# Nanobody design on the helical face of a RidA family protein

A single tryptophan, flanked by acidic residues, marks the helical face of this target, a RidA family protein from Actinomycetes. The binder is a nanobody, numbered sequentially along its chain rather than by an antibody scheme. All structures and binding effects here are model predictions, and experiments might show otherwise.

Target sequence: MTITIETTPVDETGRLVHAEDATAQLCLAFARLESALAARGLGASAITGLLVRTCTPADPSDLADLVEEWLDGAPVPVDLVGVAHLALPGMLVELSAQVPFTHSDPDPKDRP

Starting nanobody: EVQLVESGGGLVQAGGSLRLSCVASGIDISTRNLAWYRQPPGNERDWVATILRRKPYPADSVKGRFTVSRDNAKNTLYLQMNSLEPEDTATYYCWDFNEGIWGQGTLVTVSS

Each round makes one or more replacements in the parent, the best design up to that point, and is judged against it.

## CDR2 and CDR3 across the helices

Round 1 tries R53K/A59W/F97W. In CDR2, R53 forms a salt bridge with target E34, lies against E69 and hydrogen-bonds to the W70 backbone, while A59 only grazes target D21. In CDR3, F97 rests on target L28 and A31. The variant is predicted to bind far worse and has no reliable pose. Two added tryptophans may crowd the interface, though no replacement can be singled out.

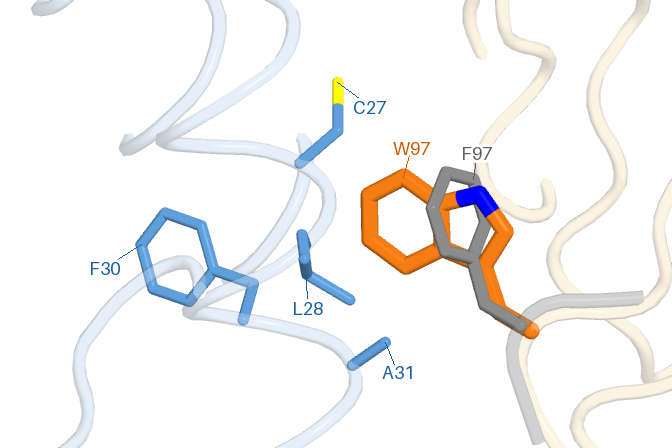
F97W, overlaid on the parent's pose, with the old side chain gray, the new one orange and target C27, L28, F30 and A31 blue. The close-ups each come from a single predicted structure, whose polar contacts are dashed; the discussion ignores those that don't recur across predictions.

Round 2 is T50V/Y57N/A59P, all in CDR2. T50 touches target C27, Y57 hydrogen-bonds to target D65 and covers L66 and E69, and A59 lies near target D21. The modelled interface deteriorates sharply. Its geometry is uncertain, but losing the ring or constraining the backbone with proline could be responsible.

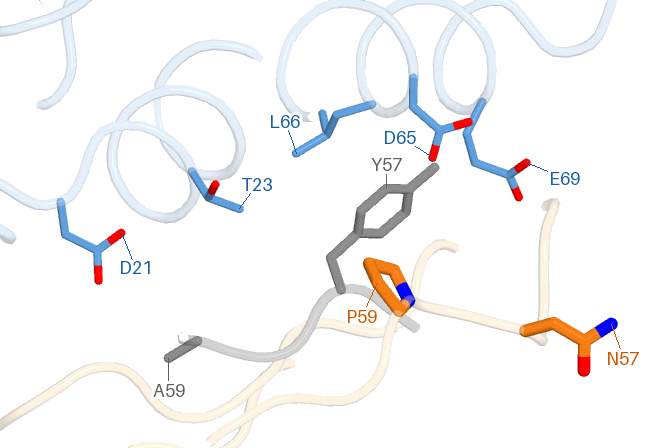
Y57N and A59P, overlaid on the parent's pose, near target D21, D65, L66 and E69.

In round 3, L52V/R54G/Y57H alters the leucine against target L66 and W70, the arginine whose backbone bonds to target E69, and the tyrosine beside target D65. The combination is predicted to be very harmful, with no dependable placement. Smaller side chains and a more flexible loop may hold the helix poorly.

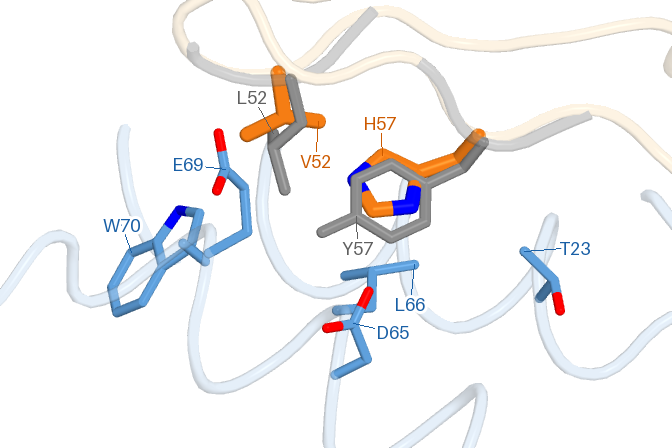
Y57H and L52V, overlaid on the parent's pose, by target D65, L66, E69 and W70.

Round 4 makes only K55Y. This CDR2 lysine pairs with target D65 and meets E69 through both packing and a backbone hydrogen bond. Predicted binding is much worse, and the model finds no convincing complex. Tyrosine cannot form the salt bridge, which plausibly matters on so acidic a surface.

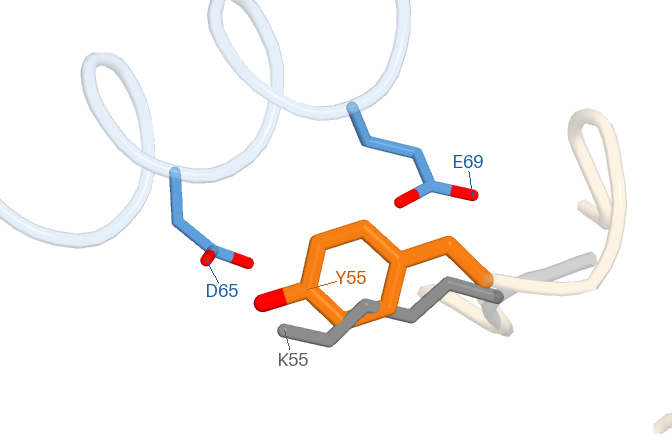
K55Y, overlaid on the parent's pose, beside target D65 and E69.

Round 5, T50I/L52K/F97I, changes the residues lying on target C27, on L66 and W70, and on L28 and A31, respectively. The modelled interface deteriorates badly and the pose is unresolved. Placing a charge against hydrophobic residues is one possible cause among several.

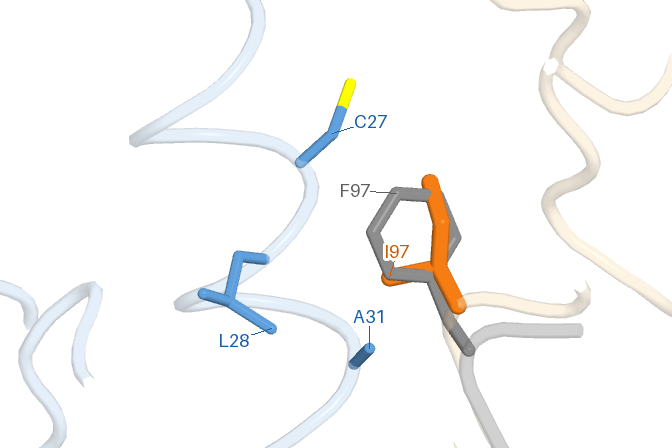
F97I with target C27, L28 and A31.

## Around target E34 and W70

Round 6 brings N33I to CDR1, where the asparagine hydrogen-bonds to target E34. The variant is predicted to bind better and becomes the parent. I33 sits against target C27, F30, A31 and E34, so covering this largely nonpolar patch seems worth more than the hydrogen bond.

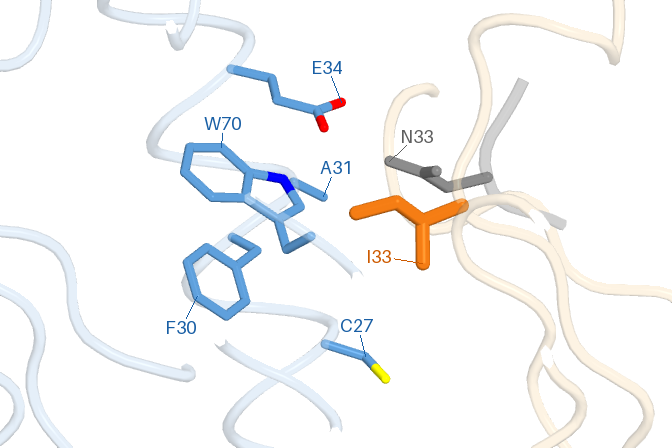
N33I among target C27, F30, A31, E34 and W70.

Round 7 tests N98H in CDR3, at another hydrogen-bond partner of target E34. The replacement is predicted to be harmless but no real gain, so N98 stays. Histidine keeps the bond and leans on the glutamate, apparently doing the same job.

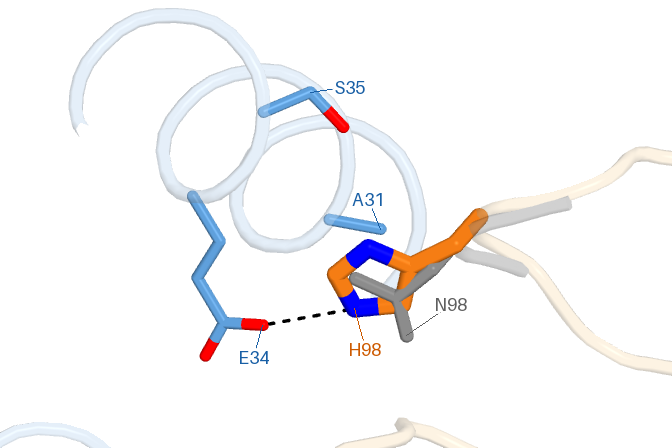
N98H near target A31, E34 and S35.

Round 8 combines L52S/K55R/Y57W. L52 now contacts target L66 and E69, K55 engages target D65 and E69, and Y57 spans target T23, D65, L66 and E69. The design is predicted to bind far worse, with no trustworthy pose. Arginine preserves the charge, but the changes in size may spoil the loop's fit.

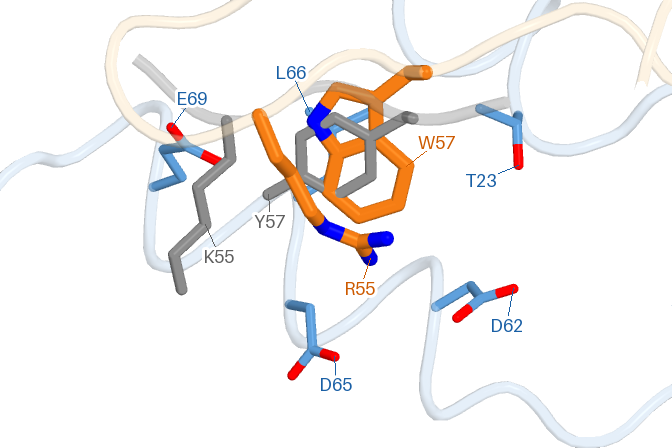
Y57W and K55R facing target T23, D62, D65, L66 and E69.

Round 9 introduces T50V/R53K/E99S. T50 meets target C27, R53 reaches target E34, E69 and W70, and E99 in CDR3 has no lasting contact. The modelled interface improves, and all three replacements carry forward. V50 stays on target C27, while K53 lies along target E69, W70 and D72 without the E34 salt bridge. Framework W47 gains a hydrogen bond to target D21, although framework D46 also comes near that like charge. Removing E99's negative charge may suit the acidic target, but the credit cannot be divided. T50V and R53K both appeared in earlier losing combinations, which shows how little a group's outcome says about each member.

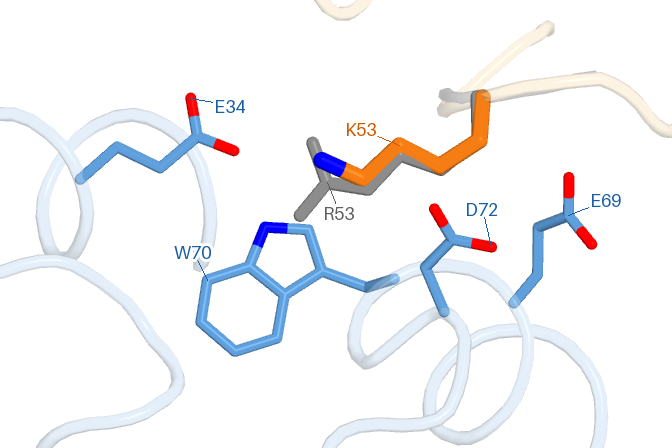
R53K with target E34, E69, W70 and D72.

## The patch at target C27 and A31

Round 10 makes I33Y, replacing the isoleucine on target C27, F30 and A31. This is predicted to be very harmful. Tyrosine contacts target A31, E34 and W70, with a hydrogen bond to W70, but leaves C27 and F30. Framework Y37 also loses target H18. The ring is probably too large to settle where isoleucine does.

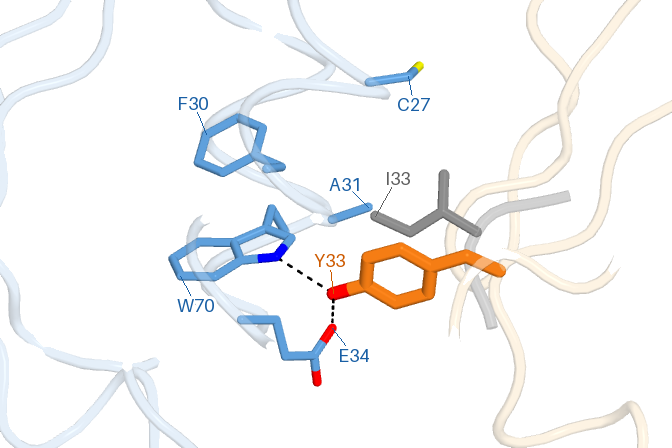
I33Y against target C27, F30, A31, E34 and W70.

Round 11 tries I33L on the same patch. Despite the identical atom count, the variant is predicted to bind much worse. Leucine keeps target C27 and A31 but misses F30, and binder L52 slips off target C27. The position of the side chain's branch appears to matter.

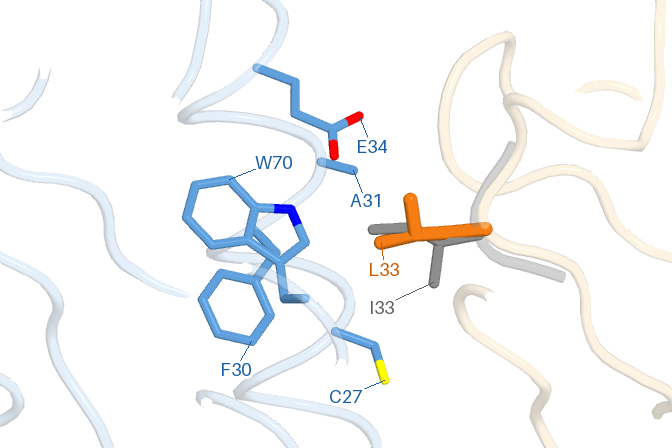
I33L beside target C27, F30, A31, E34 and W70.

In round 12, N98V replaces an asparagine that touches target A31 and hydrogen-bonds to E34. The modelled interface deteriorates markedly. Valine only brushes target E34 and S35, and binder W47 loses its bond to target D21. The likely shortcoming is that valine's side chain cannot donate a hydrogen bond.

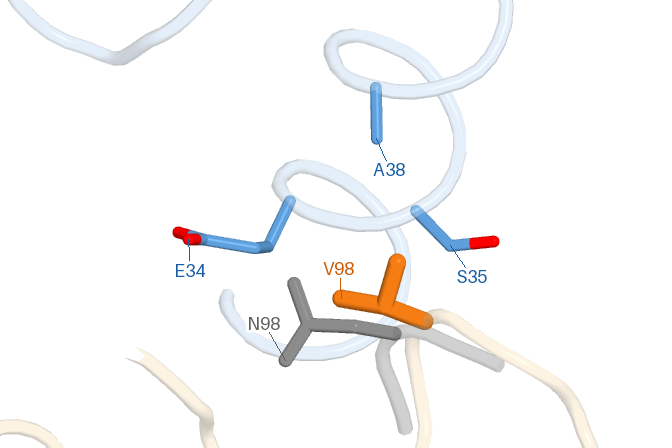
N98V, with the parent overlaid on the new pose, near target E34, S35 and A38.

Round 13 puts N98D at that same contact with target A31 and E34. Predicted binding is far worse. Aspartate bonds to target S35 instead, and binder I33 leaves target C27. A carboxylate probably repels E34, whereas asparagine and histidine can both donate a hydrogen bond to it.

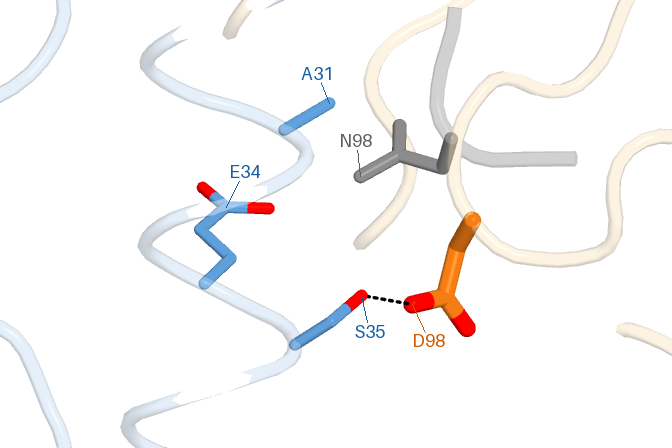
N98D by target A31, E34 and S35.

## The helix from target D62 to W70

Round 14 pairs L52F/R54N. L52 lies between target C27, L66 and W70, while R54 has a backbone bond to target E69 and a salt bridge with D72. The pair is predicted to be strongly harmful. F52 keeps the leucine's contacts and adds target E69, but N54 has no stable partner, and binder K53 and K55 lose contacts with E69. Either the lost charge or the added bulk could be loosening the loop.

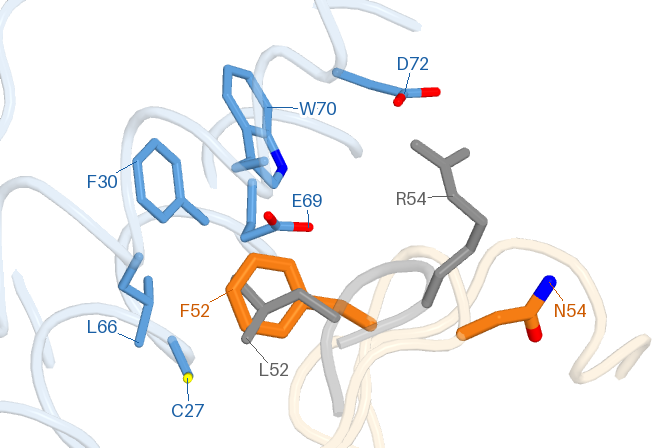
L52F and R54N with target C27, L66, E69, W70 and D72.

Round 15 is L52S/Y57W/F97D. L52 touches target C27, L66 and W70, Y57 holds target D65, L66 and E69, and F97 covers target A24, C27 and L28. The modelled interface deteriorates severely, and the nanobody shifts. S52 moves to target A31 and E34, W57 moves to target C27, E69 and W70, and D97 pairs with target R32. These new contacts apparently cannot make up for the lost hydrophobic fit, which includes binder I33's hold on target C27 and F30.

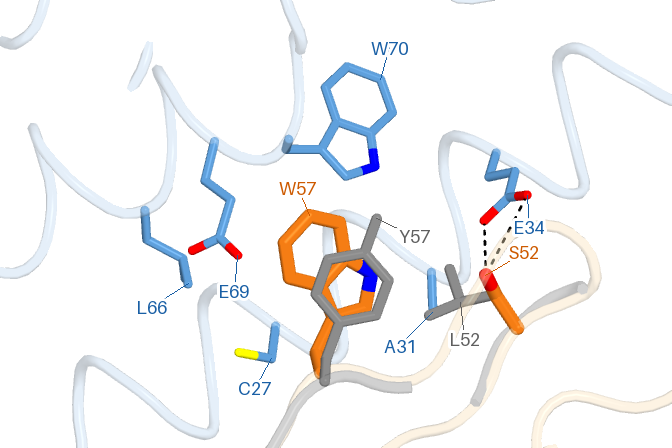
Y57W and L52S, with the parent overlaid on the new pose, near target C27, E34, L66, E69 and W70.

Round 16 makes Y57K/G100Q. Y57 hydrogen-bonds to target D65 and lies over L66 and E69, while G100 in CDR3 has no consistent contact. The variant is predicted to bind better and takes over as parent. K57 runs along target T23 and L66 to a salt bridge with D62, Q100 reaches target D11 and L28, and binder K53 pairs with target E34. Lysine offers a nonpolar stem and a charged tip, and glutamine widens the footprint, so either or both may help.

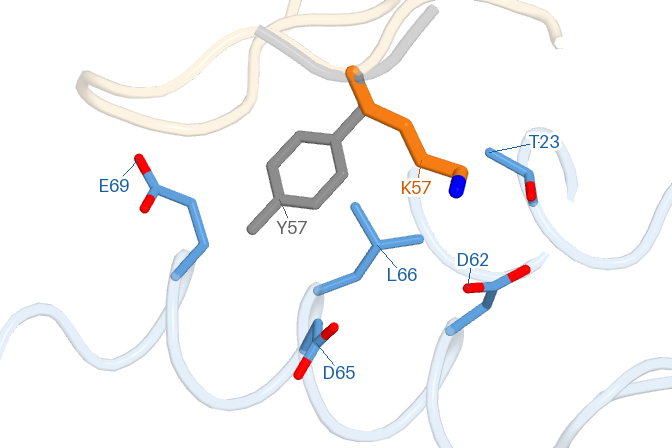
Y57K among target T23, D62, D65, L66 and E69.

## CDR1 and CDR3 along the A24 to E34 stretch

Round 17 applies I33V/F97A. I33 covers target C27, F30, A31 and E34, and F97 covers target A24, C27 and L28. Together the replacements are predicted to be very harmful. V33 retains only target C27, A97 hardly reaches the helix, and binder Q100 loses target D11. The shorter side chains probably leave gaps.

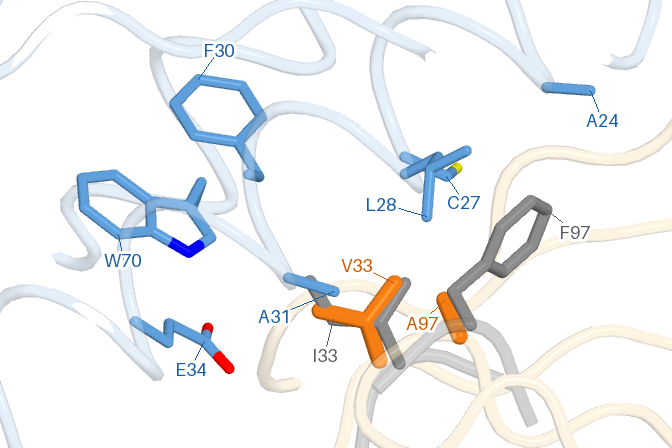
I33V and F97A over target A24, C27, L28, F30, A31 and E34.

Round 18 isolates I33V at the same contacts with target C27, F30, A31 and E34. This variant, too, is predicted to bind far worse. Valine touches C27 and A31 but falls short of F30 and E34. Of the residues tried here, only isoleucine reaches F30, which may explain its advantage.

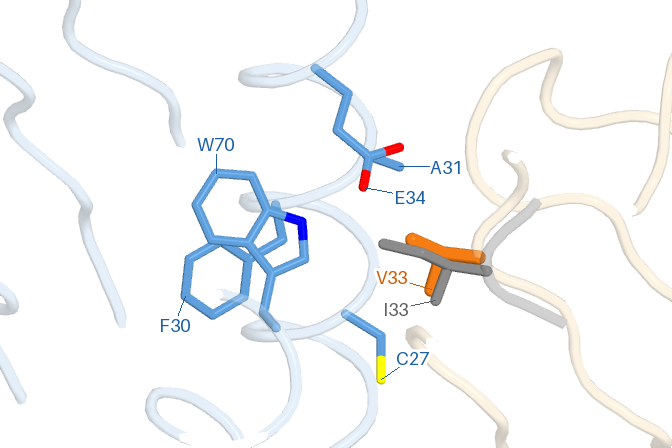
I33V next to target C27, F30, A31, E34 and W70.

## The resulting design

The best design comes from round 16 and carries N33I/T50V/R53K/Y57K/E99S/G100Q. It is predicted to bind far better than the start, and its modelled pose is confident.

Final nanobody: EVQLVESGGGLVQAGGSLRLSCVASGIDISTRILAWYRQPPGNERDWVAVILKRKPKPADSVKGRFTVSRDNAKNTLYLQMNSLEPEDTATYYCWDFNSQIWGQGTLVTVSS

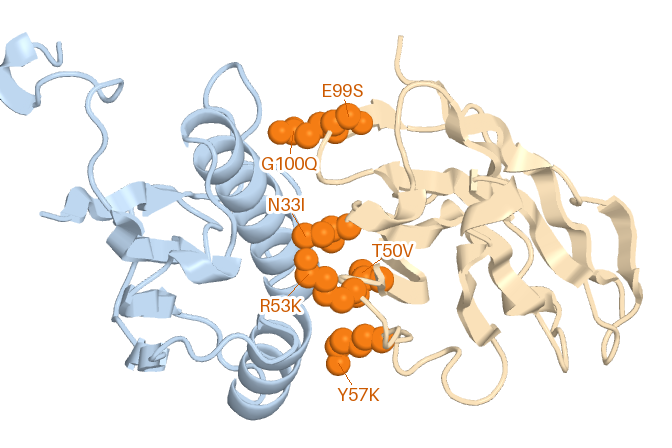
The whole final complex, with the target pale blue, the binder pale orange and side chains that differ from the start as orange spheres.

## What this target wants

The predictions favor a closely fitted hydrophobic center. The clearest preference is isoleucine at binder position 33, against target C27, F30 and A31. Around it, binder V50 covers target T23 and C27, L52 meets target C27 and W70, and F97 lies on target A24, C27 and L28. Every variant altering L52 or F97 fares worse, though always with other replacements present.

At the acidic rim, the predictions favor positive charges and hydrogen-bond donors. Binder K53, R54 and K57 pair with target E34, D72 and D62, respectively, and the backbones of binder R54 and K55 hold target E69. Position 98 suits a donor to target E34, either asparagine or histidine. Further out, binder Y37 and W95 meet target H18, W47 bonds to target D21, and Q100 extends to target D11 and L28.

The single replacements to avoid, on these predictions, are valine, leucine or tyrosine at binder position 33, valine or aspartate at 98, and tyrosine at 55.